# Side-chain replacements in a minibinder against inosine-5-monophosphate dehydrogenase

The chosen site on inosine-5-monophosphate dehydrogenase from Rhodocyclales posed a problem of mixed chemistry. Small nonpolar side chains on a helix lay beside loops bearing hydroxyls, carboxylates and exposed backbone groups. A binder had to cover the nonpolar surface while compensating any polar groups that it shielded from water.

Target sequence: MPKRTLRQVVTGQTLVSALPDTTVRAAAVAMANQSVGAILVVNESGRLIGLFTERDALNRVVARGLDPNQTQLATVMTDKLQTAPPDKTLGYALHLMFEGGFRHVPVVEDGRPVGMVSARNALGLEILQFEKELKERDHIAEIL

Starting minibinder, 94 residues: DNKDDYIEIFYDKKTKTFTFKLKVNGEEYTLETKNFAFMFSLRNLLKKKEYLRALNYVLMKLGKPKLSKDFDYSGMEEQLEKVKDFLEKVLDSQ

Predicted complex (target, then binder):
């Protein structure tokens, strides 16, 4: 299991969030403009209350024939969330995603999102860790 | 007491980036974001003339404490209306 803490993984991330009365269209524009696969739904105090993903947009909006200009996030978001605190490891978050069949885990501290880990983001970090371990094992380089 | 308070917004079409500049209670803040959903919600608060909630929404995004419920925003009302009008103009294309 990867050893990095979730705080280390998410430090420096730009969080993309919205209020629950935001339309699906406005959320999709924000996700596209910031190249993220999910948007955090927060209340006016900044506490996490939901998650809306590209998968949700496909399954709960497009597939249902809902109008994204008229549909609010509150009606199509996931509000029973699997989250992780920042002192847990990347491996813990990967386990949650594999067991639950979802691709995003919000990192939450005191009810407030401090980051988000995606399956794509986690895979990229795993590749970088593998490359570091290869450099630290000189006999592997000698074989190649 | 509130004559130095201000709020300004800029939008760069090439980068699709909003820049907010805010001064309240002697503190200056800058927020840069591409989050149109945040701007949509902010515009809706301003349309309702919920100016204190709008200022607190910007401060929340910056990770800063709320203003007191009796904060005097009267010196900023014209600027807040200009922010509303600007957001309506930029967001019309969504």
């Amino acid at each position: 299991m990867p050893k990095r803490t979730l705080r280390q993984v998410v430090t420096g991330q730009t969080l993309v969030s919205a209020l629950p009365d935001t339309t699906v269209r406005a959320a999709a524009v924000a996700m596209a403009n910031q190249s993220v696969g999910a948007i955090l739904v927060v209340n006016e105090s900044g506490r996490l209350i939901g998650l809306f993903t590209e998968r949700d947009a496909l399954n709960r909006v497009v597939a249902r024939g809902l109008d994204p200009n008229q549909t609010q996030l509150a009606t199509v978001m996931t509000d029973k969330l699997q989250t992780a605190p920042p002192d847990k490891t990347l491996g813990y978050a990967l386990h949650l995603m594999f067991e639950g069949g979802f691709r995003h885990v919000p990192v939450v501290e005191d009810g407030r999102p401090v980051g988000m880990v995606s399956a794509r983001n986690a895979l990229g970090l795993e590749i970088l860790q593998f490359e570091k371990e290869l450099k630290e094992r000189d006999h592997i380089a000698e074989i190649l | 007491d509130n004559k130095d308070d201000y709020i300004e917004i800029f939008y760069d079409k090439k980068t699709k980036t909003f820049t907010f500049k805010l001064k309240v209670n002697g503190e200056e803040y800058t927020l840069e974001t591409k989050n149109f959903a945040f701007m949509f919600s902010l515009r809706n608060l301003l349309k309702k003339k919920e100016y204190l909630r709008a200022l607190n929404y910007v401060l929340m995004k910056l990770g800063k404490p709320k203003l007191s419920k009796d904060f005097d925003y009267s010196g900023m009302e014209e600027q807040l209306e200009k922010v509303k009008d600007f957001l309506e103009k930029v967001l019309d294309s969504q």

All structures and effects described here were computed from predicted interfaces, and none was measured. Each step applied one or more replacements to the current lead, meaning the best design up to that point, and was judged against it.

## Step 1: Y57F

Binder Y57, in the second helix, packed against target L19 and was replaced with phenylalanine. Our model suggested that Y57F hindered recognition of the target, and the starting design remained the lead. The variant had no reliably predicted placement. Because the ring was preserved, the hydroxyl may have mattered, although the nonpolar contact with L19 did not explain why.

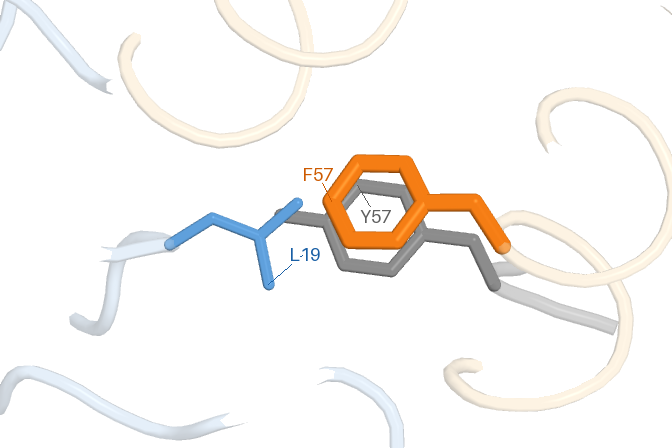
Y57F beside target L19, with the old side chain in gray, the new one in orange and target residues in blue. Only one of the repeated predictions is pictured each time, with dashes for its possible hydrogen bonds; only those that persist from model to model count as bonds in the text.

## Step 2: K16E

Binder K16, on the second strand, only grazed target N33 before its charge was reversed. Scoring K16E suggested poorer binding, so lysine was retained. The predicted complex became uncertain, a result that so marginal a contact did not account for.

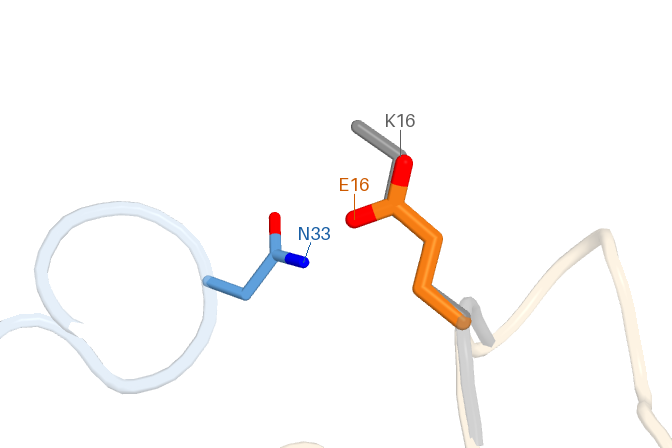
K16E near target N33, with the variant overlaid on the earlier design's pose.

## Step 3: N35D and F36Q

Binder N35, in the loop before the first helix, hydrogen-bonded to the backbone of target S17, while binder F36, in that helix, packed against target V29. They became aspartate and glutamine, respectively. Here the pair raised predicted binding, and both replacements were carried forward.

D35 kept the backbone bond, added another hydrogen bond to S17 and packed against target L15 and V16. Q36 lay against target A30, N33 and Q34, with a hydrogen bond to N33 and a backbone-mediated one to Q34. Elsewhere, binder K34 gained a backbone hydrogen bond to target Q34, and binder A37 settled against target S17 and I39, whereas binder K61 lost its hydrogen bond to S17. The richer polar network plausibly outweighed the loss of an aromatic contact, but neither replacement could be credited alone.

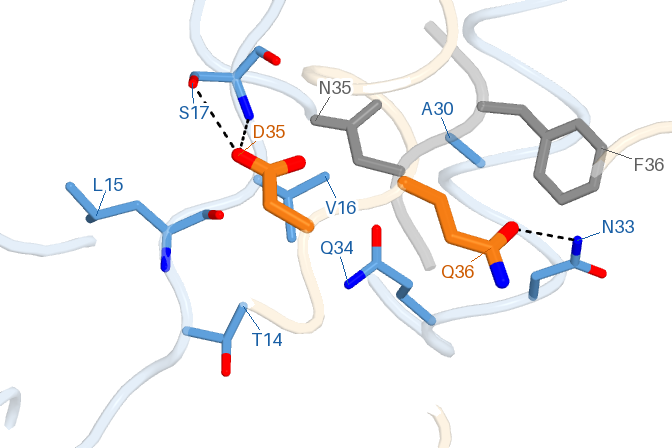
N35D and F36Q with target T14, L15, V16, S17, A30, N33 and Q34.

## Step 4: F20L

Binder F20, on the second strand, had no persistent contact with the target and was changed to leucine. Owing to F20L, the modelled complex weakened, and the replacement was dropped. No dependable binding geometry emerged. Interface contacts offered no explanation, though the ring may have supported the binder's own fold.

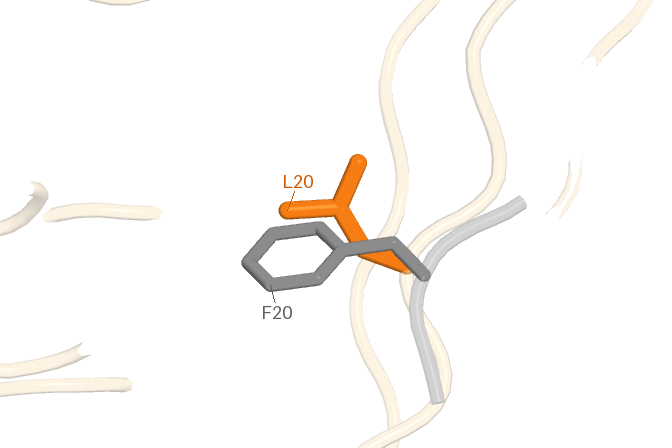
F20L, with no target residue close enough to be drawn.

## Step 5: F40R and K66N

Binder F40, in the first helix, covered target A26, V29 and A30, and binder K66, in a loop, lightly brushed target E44 and S45. Carrying F40R and K66N, the binder formed a predicted interaction far weaker than that of the current lead, and neither was kept. Its position on the target was unresolved. A charged guanidinium group would be a poor partner for the nonpolar helix face, making F40R the likelier cause, but the two effects were not separated.

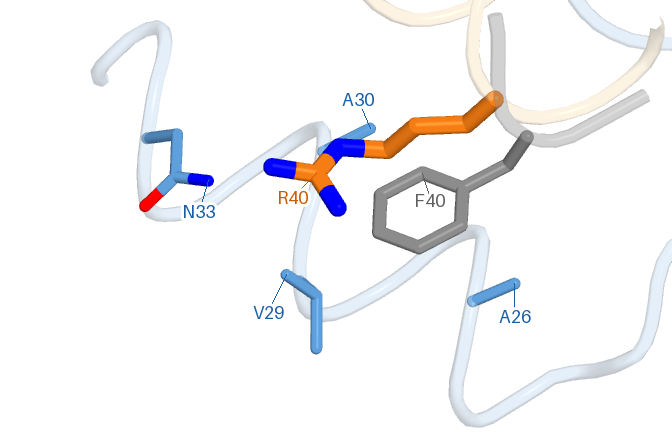
F40R with target A26, V29, A30 and N33.

## Step 6: D35L

Binder D35 hydrogen-bonded to target S17 and packed against L15 and V16. Its replacement with leucine was expected to weaken binding greatly, so aspartate stayed. The variant could not be placed with confidence. Leucine resembles aspartate and the original asparagine in shape, but its side chain cannot form hydrogen bonds, which suggested that polar pairing with S17 mattered more than nonpolar contact with its neighbours.

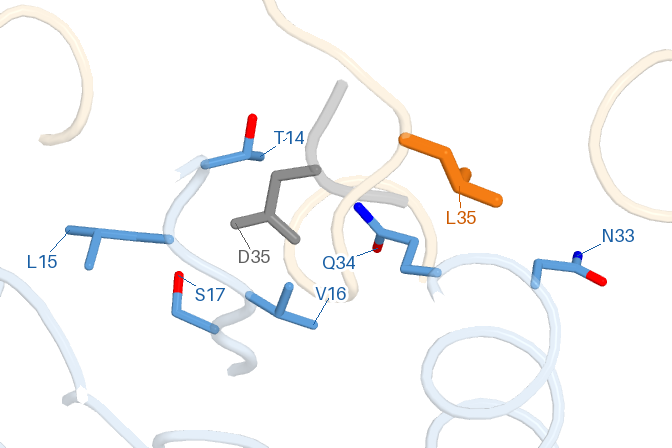
D35L overlaid on the earlier design's pose, with target T14, L15, V16, S17, N33 and Q34.

## Step 7: F38L

Binder F38, in the first helix, formed a backbone-to-backbone hydrogen bond with target S17 and was changed to leucine. Our model suggested that F38L severely hindered recognition, and the lead was unchanged. No trustworthy pose was obtained. Leucine has the same backbone groups, so the effect was probably indirect, with the ring perhaps holding this segment in position.

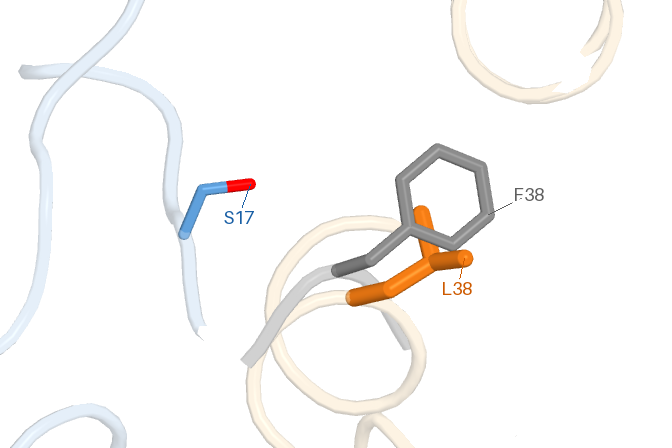
F38L beside target S17.

## Step 8: A37K

Binder A37, near the start of the first helix, packed against target V16, S17 and I39. Scoring its replacement with lysine suggested much poorer binding, and A37K was discarded. The arrangement of the two chains became doubtful. A long, charged side chain probably could not fit where a methyl group already met the target.

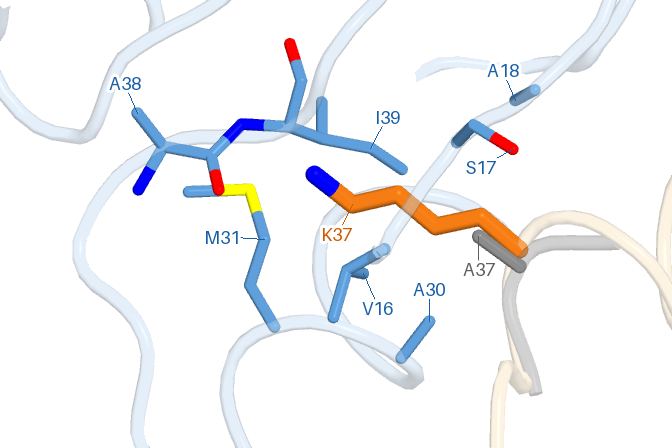
A37K overlaid on the earlier design's pose, among target V16, S17, A18, A30, M31, A38 and I39.

## Step 9: R53L and K61L

In the binder's second helix, R53 formed a salt bridge with target E44, and K61 made only glancing contact with target L15 and S17. Both became leucine. Here the pair sharply lowered predicted binding and was not adopted. The model settled on no credible complex. Loss of the salt bridge was a plausible cause, although K61L could also have contributed.

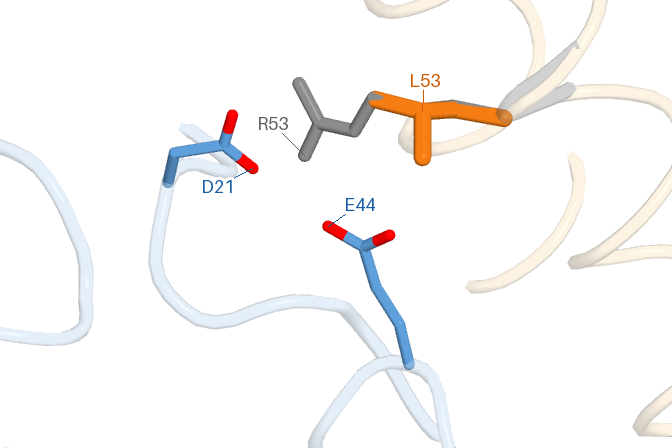
R53L overlaid on the earlier design's pose, near target D21 and E44.

## Step 10: R53Q

Binder R53, the partner of target E44, was next changed on its own, to glutamine. Owing to R53Q, the modelled complex weakened substantially, and arginine was retained. The binding mode was again uncertain. Glutamine is polar but shorter and neutral, so this result and the preceding one pointed to a need for arginine's charge or reach.

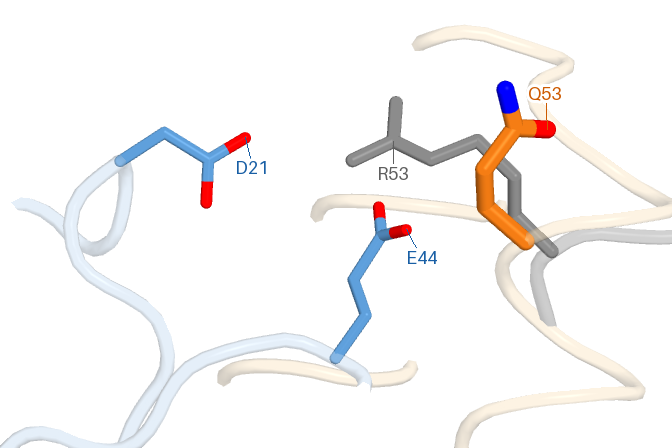
R53Q near target D21 and E44.

## Step 11: Y57R

Binder Y57, which rested on target L19, was replaced with arginine. Carrying Y57R, the binder was predicted to interact far more weakly than the current lead, which kept its place. New contacts could not be assigned reliably. Arginine offers hydrogen bonding without an aromatic ring, and phenylalanine had offered the reverse, so the position may have needed both features of tyrosine.

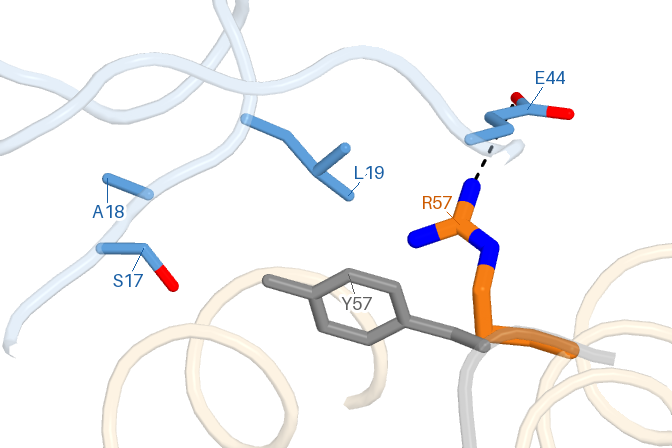
Y57R with target S17, A18, L19 and E44.

## Step 12: M60Y

Binder M60, in the second helix, packed against the target loop at S45 and G46. Its replacement with tyrosine was expected to weaken binding markedly, and methionine was kept. The variant lacked a well-defined pose. Flexible methionine can follow the backbone surface exposed at a glycine, whereas a broad, rigid ring may have crowded it.

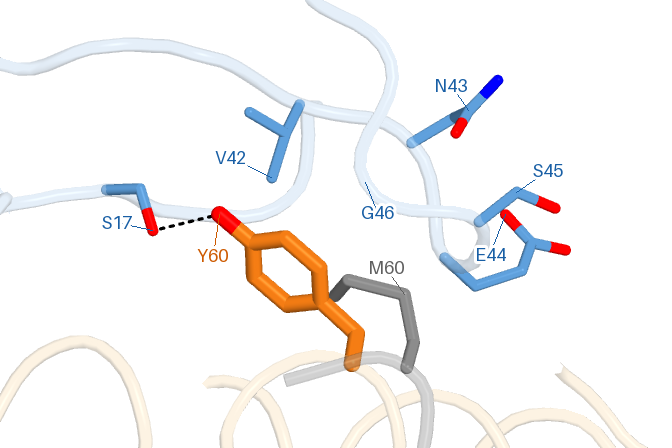
M60Y with target S17, V42, N43, E44, S45 and G46.

## Step 13: K61H

Binder K61, which skimmed target L15 and S17, was changed to histidine. Our model suggested that K61H strongly hindered recognition, so the lead stood. The complex was not confidently predicted, and lysine's faint contacts did not explain so large an effect. They did not rule out a role for its charge or flexibility, which also left K61L a possible contributor in step 9.

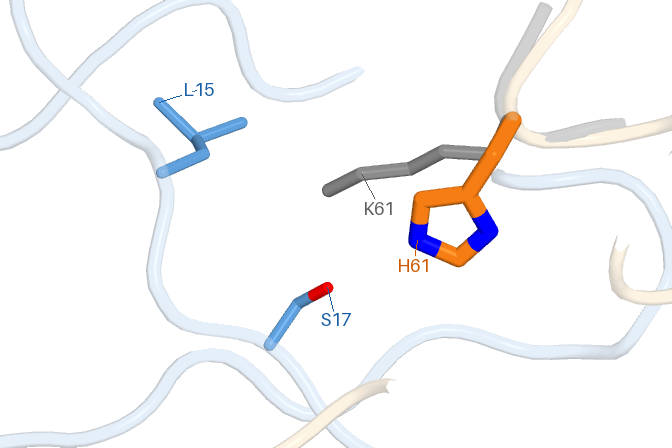
K61H near target L15 and S17.

## Step 14: A37L

Binder A37, lying against target V16, S17 and I39, was replaced with leucine. Scoring A37L suggested much poorer binding, and it was set aside. No convincing placement was found. Since a nonpolar side chain had now fared as badly as lysine, bulk appeared to be the shared problem.

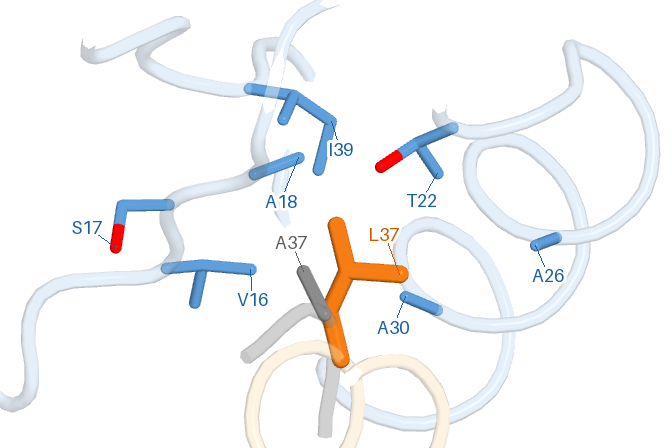
A37L among target V16, S17, A18, T22, A26, A30 and I39.

## Step 15: R43E

Binder R43, in the first helix, made no lasting contact with the target and was changed to glutamate. Here R43E greatly raised predicted binding, and the variant became the current lead.

E43 had no persistent target contact either. However, binder N44 gained a hydrogen bond to the backbone of target D21, and binder R53 gained a salt bridge with D21. The benefit therefore seemed indirect. Reversing the charge may have eased repulsion among the binder's basic residues or shifted the helix, although the contacts did not establish a mechanism.

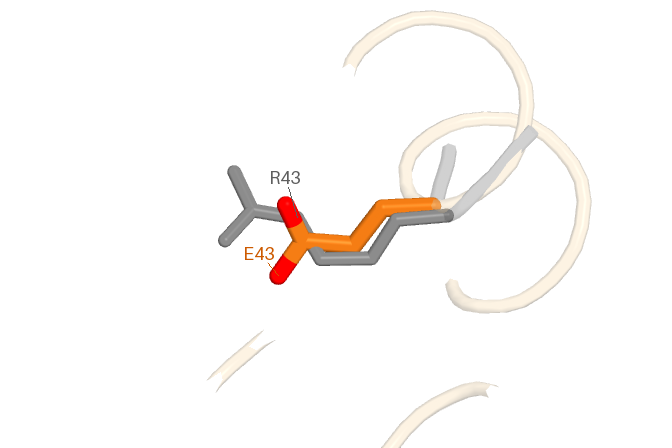
R43E, with no target residue near enough to be drawn.

## Step 16: A37G

Binder A37, still packed against target V16, S17 and I39, was reduced to glycine. Owing to A37G, the modelled complex strengthened greatly, and the replacement was kept.

G37 made only light contact with target V16, S17, A18, A30, Q34 and I39. Removing the methyl group probably let the binder's backbone sit more comfortably against the target, despite glycine's usual cost to helix stability. Together with the lysine and leucine results, this suggested a site with almost no room for a side chain.

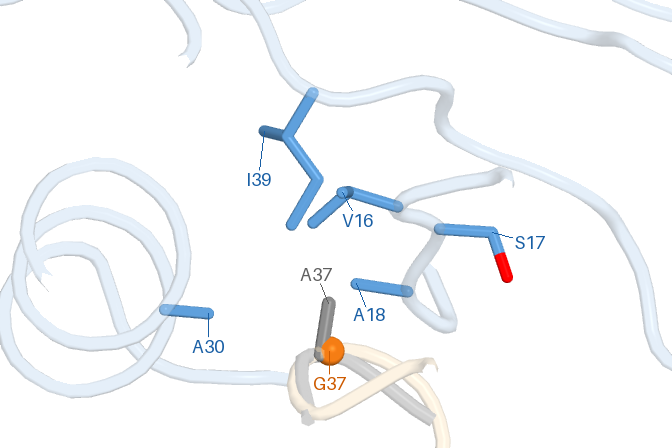
A37G with target V16, S17, A18, A30 and I39.

## The resulting design

The best design overall carried N35D, F36Q, A37G and R43E. Its interface was confidently modelled, and its predicted binding was far better than that of the starting design.

Final sequence: DNKDDYIEIFYDKKTKTFTFKLKVNGEEYTLETKDQGFMFSLENLLKKKEYLRALNYVLMKLGKPKLSKDFDYSGMEEQLEKVKDFLEKVLDSQ

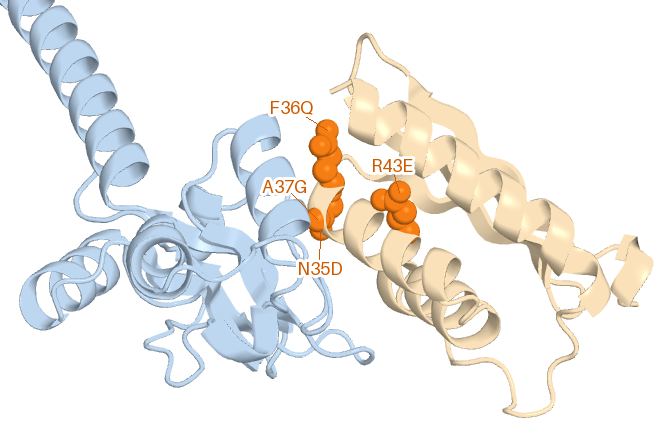
The whole final complex, with the target in pale blue, the binder in pale orange and side chains that differ from the start as orange spheres.

## What the predictions favored at this site

The predictions favored a close, polar fit around target S17, provided by a hydrogen-bond acceptor at binder position 35 and the backbone of binder F38, with glycine at position 37. Glutamine at position 36, tested only alongside N35D, suited target N33 and Q34.

Nonpolar contacts flanked this centre. Binder F40 covered target A26, V29 and A30, binder L45 and Y57 met target L19, and flexible binder M60 lay along target S45 and G46. Binder S41 added hydrogen bonds to target T22 and the L19 backbone. The target's acidic residues were matched by long, basic side chains, with binder R53 bridging D21 and E44 and binder K48 pairing with D21, whose backbone bonded to binder N44. Away from direct contact, glutamate was preferred to arginine at binder position 43.

The predictions disfavored bulk at binder position 37, a nonpolar side chain at 35, a neutral one at 53, tyrosine at 60 and either tested substitute for Y57. Replacing binder K16, F20, F38 or K61 also lowered predicted binding, so a side chain with little target contact was not necessarily free to change.